# Fitting a two-helix binder to spermidine acetyltransferase

How does a small protein hold a surface that is part oily and part charged? Nonpolar side chains benefit from being hidden from water, while charged ones pay to shed it unless they find a partner. The site on this spermidine acetyltransferase, from the Bacteroidota/Chlorobiota group, presents both kinds.

Target: MKIELKEVTADNLGKISKLKVKESQQDFVAPNAYSVAQSKFYPTWICLAAYAGEEPVGFTMYGIDDADKTVWIIRMMIDGNHQGKGYGRQILTLAVEHIKNSHNCNEVFLSFVPGNDTAKRLYESFGFKDTGRVEEGEIVYRLQL

Starting binder, 72 residues: MTEEELLELLKELLKREPDAQNSLAKAYKFYKKEKRKGNEAEAEEYKAMMDYYKEISDEILSEIEKVLLEMQ

Predicted complex (target, then binder):
Amino acid sequence: MKIELKEVTADNLGKISKLKVKESQQDFVAPNAYSVAQSKFYPTWICLAAYAGEEPVGFTMYGIDDADKTVWIIRMMIDGNHQGKGYGRQILTLAVEHIKNSHNCNEVFLSFVPGNDTAKRLYESFGFKDTGRVEEGEIVYRLQL
Amino acid sequence: MTEEELLELLKELLKREPDAQNSLAKAYKFYKKEKRKGNEAEAEEYKAMMDYYKEISDEILSEIEKVLLEMQ
């Protein structure tokens, strides 16, 4: 099913906050309510809900790292009941499109927890490459735009 | 509450939530370890710790959602 990215609003916050990765994956990504709250302290951070039709199935957040002005996909998750449907690649495609339309940048960064092999495979297949950096215990990858 | 008061509360909640998540993740790691060893009694103790920290985390996340809605 085709994914669309929409703003997180008062009307959908409750539904977005209830989305959860599979239990085995909970170490890999912060809960969505935490991410939305975090974004209130960073003006460049944008939260988007991923919809399959009228149903929210995932979440992503992107923004600028103030320290070095690099652009990041800061968080991405798919609800455990909606995984294995190709939604991760669609969300990633749309997030990169949002970034390209919002920023004049030549690269996008992201990171993931060691052992998150599903994320690693997705990012590599999309064109992200290992930077050799580890930040706050997470492996940093980069996409050349 | 004023927006400043809501942001200050949100800041405090954001400090506490990762502590609960870290404790949960640690308990889960030990739970899996004891299950692999067949140590059911020890595994059950770590399961109880997981349930405890999950409840704390859920309560904090519920408060976060409440604050976010009030800021809207």

All complexes here are computer models, and the binding outcomes are predictions drawn from them. Each variant is built on the baseline, the best design so far, and compared with it. Replacements are always in the binder.

## 1. Glu17→Gly/Ala25→Arg/Leu68→Lys/Leu69→Thr

This variant scores far below the starting design, and no reliable binding arrangement emerges. Originally, Glu17 rests on target Tyr34, Ala25 grazes Asp27, Leu68 lies against Leu13, Val36, Ala37 and Lys40, and Leu69 meets Ala10 and Leu13. Losing both leucines plausibly costs nonpolar packing, and glycine can loosen a helix, but the effects cannot be separated.

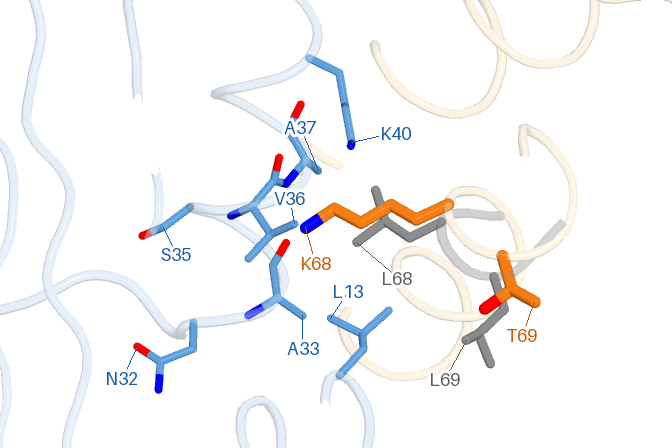
Leu68→Lys/Leu69→Thr overlaid on the earlier pose near target Leu13, Val36, Ala37 and Lys40, with old side chains gray, new ones orange and target residues blue. The close-ups each come from a single predicted structure, whose polar contacts are dashed; only those that persist from model to model count as bonds in the text.

## 2. Lys29→Arg

The replacement is predicted to be harmless, though no improvement. Lysine has no lasting target contact, whereas arginine forms a salt bridge with target Asp27. Water may compete well enough to cancel the pair's benefit.

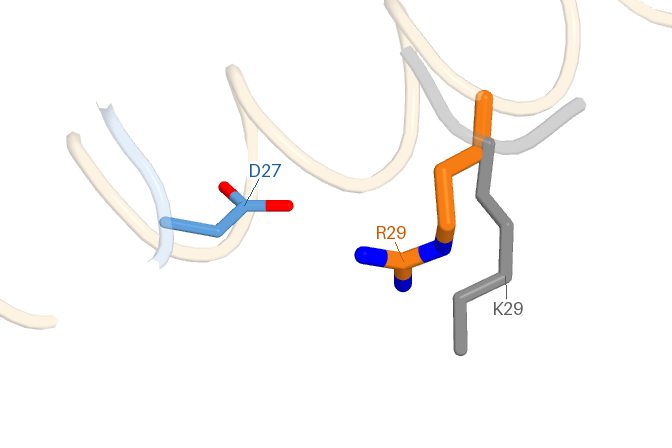
Lys29→Arg beside target Asp27.

## 3. Ala25→Asn

The predicted effect is positive, and this becomes the baseline. Asparagine settles against target Asp27, which alanine only brushes. Binder Tyr28 also gains contact with target Glu23 and Ser24, and binder Lys29 pairs with Asp27. A slightly longer, polar side chain seems to help seat this stretch of the first helix against the acidic patch.

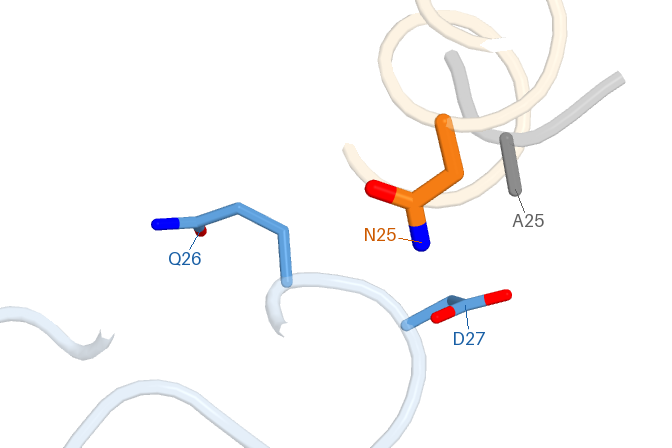
Ala25→Asn with target Gln26 and Asp27.

## 4. Lys11→Ile

This scores below the baseline. Lysine lies against target Phe41, but the binder now adopts a different pose, with isoleucine on target Leu13 and Ser17. A branched, oily side chain here may encourage a competing, less favorable arrangement.

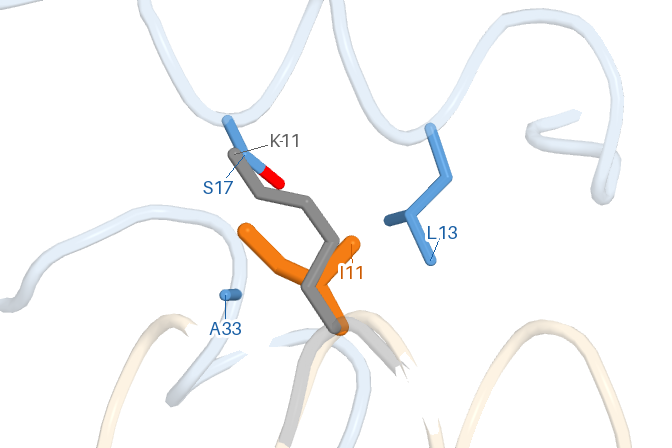
Lys11→Ile near target Leu13, Ser17 and Ala33, with the old binder overlaid on the new pose.

## 5. Leu10→Tyr

Tyrosine is predicted to be very harmful, leaving the binder's placement uncertain. Leucine nestles among target Ala37, Lys40 and Phe41. That space probably cannot accommodate a larger, rigid ring.

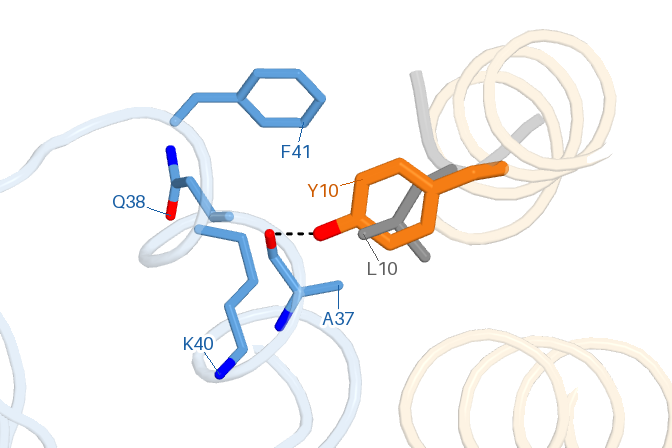
Leu10→Tyr with target Ala37, Gln38, Lys40 and Phe41.

## 6. Leu14→Met/Met50→Lys/Lys54→Arg/Gln72→Ser

Together these score above the baseline and are carried forward. Flexible Met14 keeps leucine's contacts with target Tyr34, Ala37 and Phe41 and also reaches Gln38. Lys50 packs and forms a salt bridge with target Glu23, which methionine hardly reaches. Arg54, replacing an unengaged lysine, also pairs with Glu23 and hydrogen-bonds to Gln26.

Arg54 sits near the target's like-charged Lys20, but binder Asp58 now pairs with that lysine. Ser72 largely gives up glutamine's contact with target Ala10, and binder Glu17 leaves Tyr34. Better charge matching and fuller packing could both contribute; no single replacement can be credited.

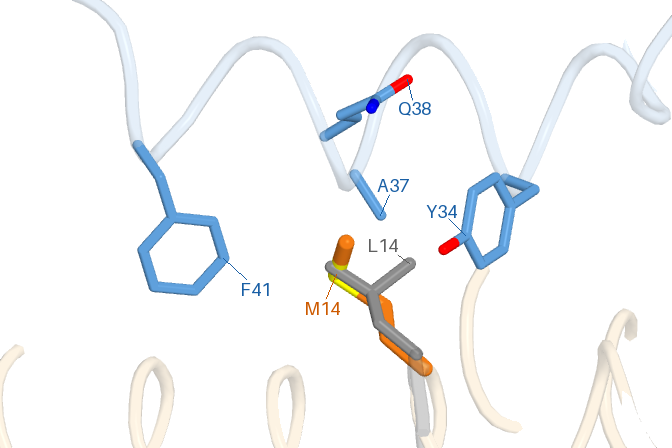
Leu14→Met among target Tyr34, Ala37, Gln38 and Phe41.

## 7. Leu7→Glu/Lys11→Glu

The predicted effect is neutral, so the baseline stays. Glu7 retains little of leucine's contact with target Phe41, while Glu11 leans on the ring as lysine does. Position 11 apparently accepts either charge on a flexible, polar side chain.

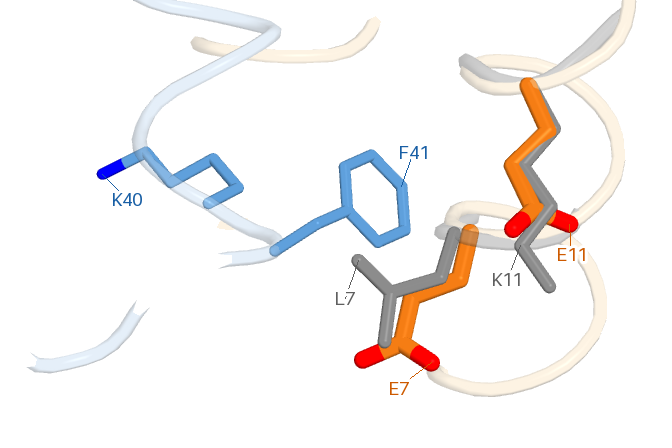
Leu7→Glu/Lys11→Glu beside target Lys40 and Phe41.

## 8. Pro18→Leu/Glu65→Val

The pair is predicted to be helpful and becomes the baseline. Leu18 loses proline's contact with target Tyr34, while Val65 keeps glutamate's contact with Leu13. Binder Glu17 returns to Tyr34, binder Gln21 meets target Pro31, and the salt bridge from Lys29 to Asp27 disappears. Valine is a better chemical match for leucine, and removing proline may relax the helix, so either could explain the gain.

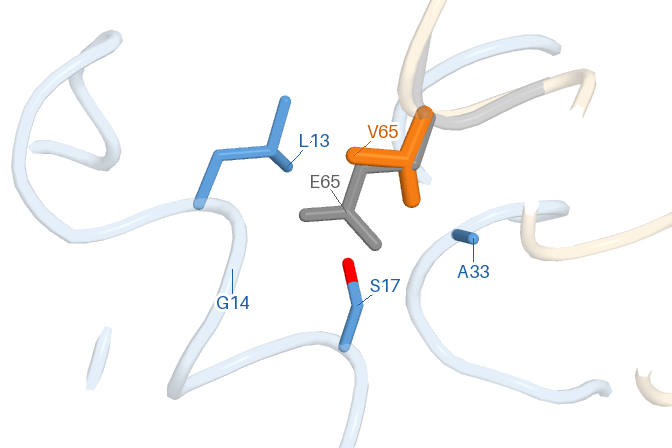
Glu65→Val near target Leu13, Ser17 and Ala33.

## 9. Leu7→Phe/Leu10→Phe/Arg54→Glu/Ile64→Asn

The predicted effect is strongly negative, and the complex cannot be modeled with confidence. In the baseline, both leucines touch target Phe41, Arg54 engages Glu23 and Gln26, and Ile64 covers Ala33. Likely problems include another ring at position 10, an acid facing Glu23 and a polar amide on a nonpolar spot, though their shares are unknown.

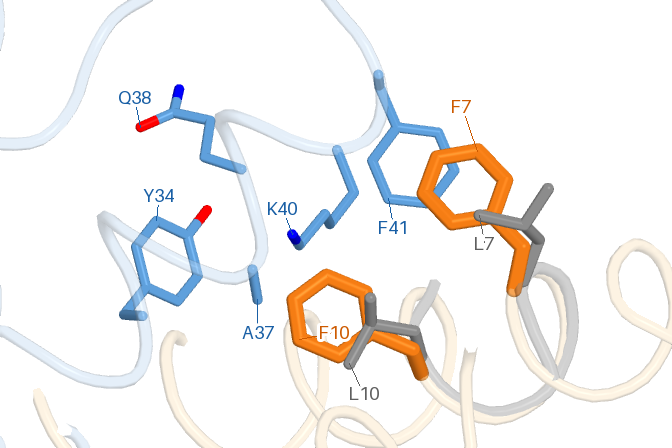
Leu7→Phe/Leu10→Phe overlaid on the earlier pose near target Ala37, Lys40 and Phe41.

## 10. Lys66→Asp

This scores level with the baseline and is not kept. Neither side chain holds a target contact, which probably explains why reversing the charge matters so little.

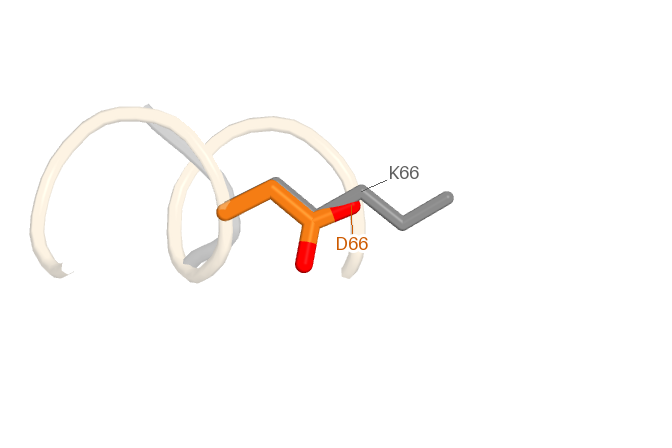
Lys66→Asp, with no target residue close enough to draw.

## 11. Tyr28→Arg/Leu68→Asp

The combination is predicted to be harmful. Arg28 trades tyrosine's packing on target Glu23 and Ser24 for salt bridges with Glu23 and Asp27 and a hydrogen bond to Gln26. Asp68 keeps Leu13 but loses Val36, Ala37 and Lys40, and binder Lys50 stops packing against Glu23. The new polar links may be unable to offset a short, charged residue in a largely nonpolar hollow.

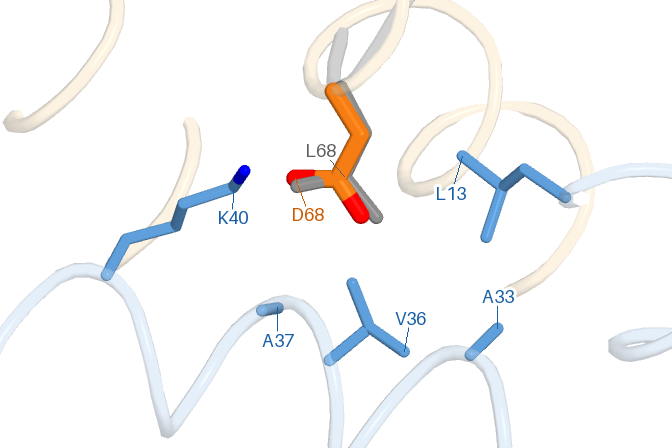
Leu68→Asp with target Leu13, Val36, Ala37 and Lys40.

## 12. Lys29→Arg/Glu55→Gly

The variant scores about even with the baseline. Neither position engages the target before or after, so this time Arg29 forms no salt bridge. Binder Arg54 loses its hydrogen bond to target Gln26 at no evident cost.

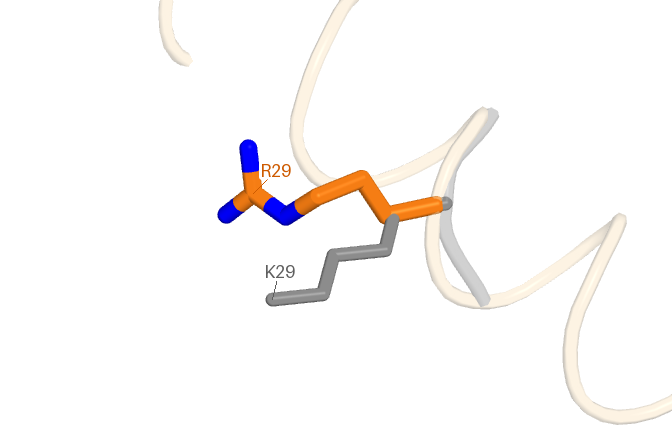
Lys29→Arg, with no target residue within drawing range.

## 13. Ser23→Ala/Lys37→Leu

These replacements are predicted to be harmless, without earning a place in the baseline. Both positions stay clear of the target, so the added nonpolar character has nothing there to cover. Binder Lys50 no longer packs against target Glu23, apparently a minor loss.

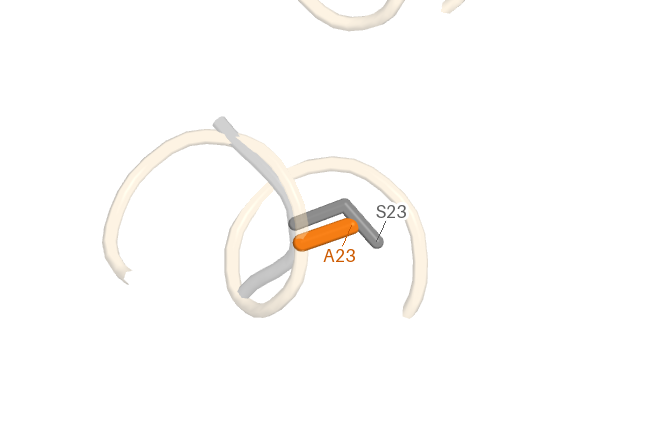
Ser23→Ala, with no target residue near enough to show.

## 14. Glu8→Val/Gln21→Asn/Ala41→Lys/Glu55→Gly

The predicted effect is again neutral. The shorter Asn21 only skims target Pro31, where glutamine packs, and binder Glu17 slips off Tyr34. The other replaced positions have no stable target contact in either form. The weakened contacts appear peripheral.

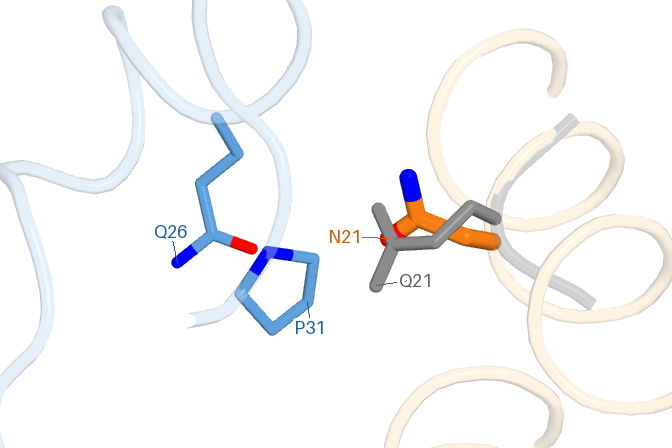
Gln21→Asn near target Gln26 and Pro31.

## 15. Leu68→Lys/Ser72→Gly

This variant scores below the baseline. Lys68 still reaches target Leu13 and Val36 but gives up Ala37 and Lys40. Gly72 drops serine's faint touch on Ala10, and binder Lys50 loses its packing against Glu23. Position 68 is the likelier cause: lysine fills leucine's space poorly and brings positive charge toward target Lys40.

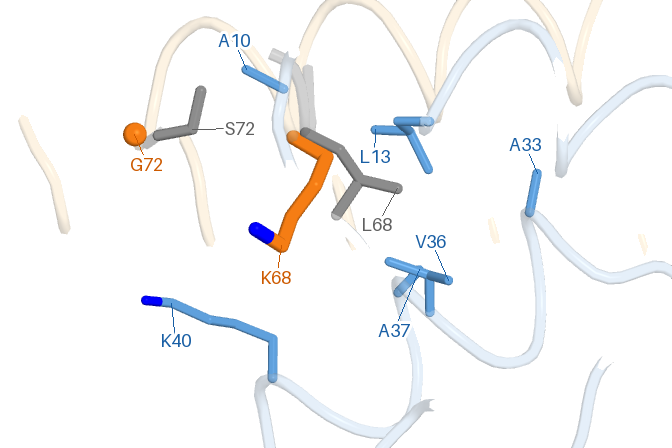
Leu68→Lys/Ser72→Gly near target Ala10, Leu13, Val36, Ala37 and Lys40.

## 16. Gln21→Asn/Lys37→Leu

The pair scores much like the baseline. Asn21 lets go of target Pro31, and position 37 remains uninvolved. This again suggests that glutamine's contact is dispensable.

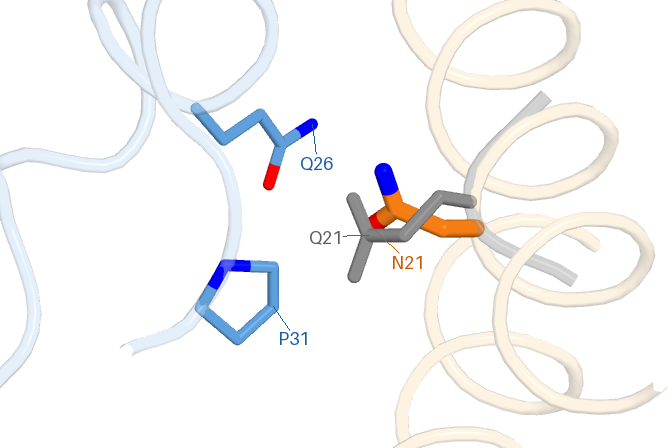
Gln21→Asn alongside target Gln26 and Pro31.

## 17. Lys66→Asp/Val67→Thr

The predicted effect is negligible. Although both positions lie just before Leu68, neither engages the target with its old or new side chain. Binder Gln21 loses target Pro31, a distant shift that the local contacts do not explain.

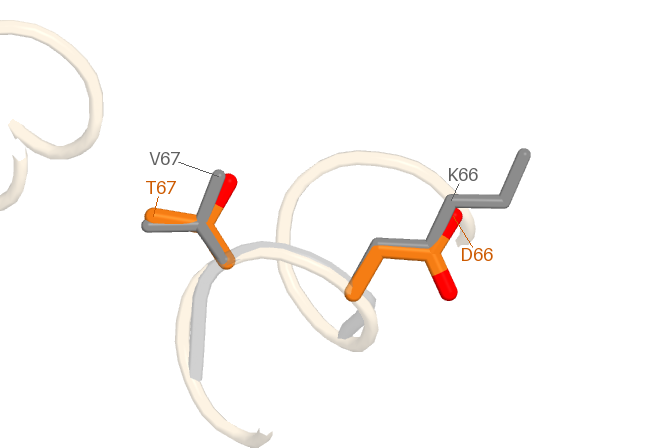
Lys66→Asp/Val67→Thr, with no target residue in drawing range.

## 18. Lys37→Leu/Lys66→Asp

Replacing both lysines is predicted to be harmless, and the baseline stands. Neither position has a persistent target contact before or after, suggesting that charge this far from the interface counts for little.

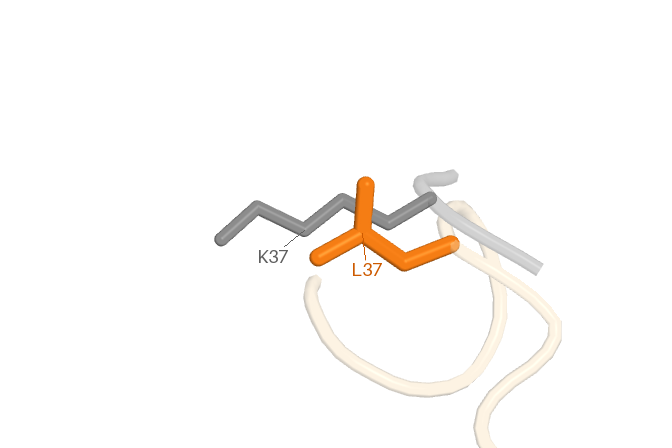
Lys37→Leu, with no target residue close enough to appear.

## The resulting design

The best design is variant 8, which carries Leu14→Met/Pro18→Leu/Ala25→Asn/Met50→Lys/Lys54→Arg/Glu65→Val/Gln72→Ser. It scores far above the start, and its interface is predicted with confidence.

Final binder: MTEEELLELLKELMKRELDAQNSLNKAYKFYKKEKRKGNEAEAEEYKAMKDYYREISDEILSEIVKVLLEMS

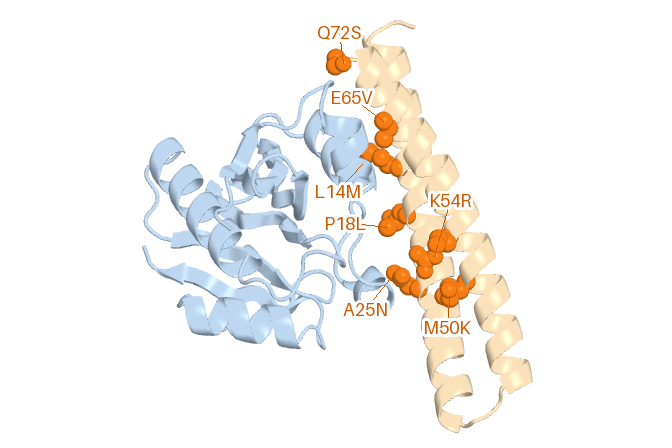
The whole final complex, with the target pale blue, the binder pale orange and side chains that differ from the start as orange spheres.

## What this target wants

The predictions favor nonpolar, non-aromatic side chains over the target surface formed by Leu13, Ala33, Val36, Ala37 and Phe41. The binder's first helix supplies Leu10 and Met14, and its second supplies Leu61, Ile64, Val65, Leu68 and Leu69. Rings at position 10 and charges at 68 are best avoided: every variant carrying one scores lower, although position 68 is never changed alone. At position 11, lysine or glutamate is preferable to isoleucine.

Around target Glu23, Gln26 and Asp27, the models favor a small polar residue at binder position 25, where asparagine helps by itself, accompanied by Tyr28. Positive side chains at 50 and 54 complement target Glu23, and binder Asp58 complements Lys20, though these pairings arrive together with other changes. Extra salt bridges do not guarantee tighter predicted binding, and should not come at the expense of nonpolar packing. Binder positions away from the target, such as 37, 55 and 66, tolerate the replacements tried but offer no predicted gain.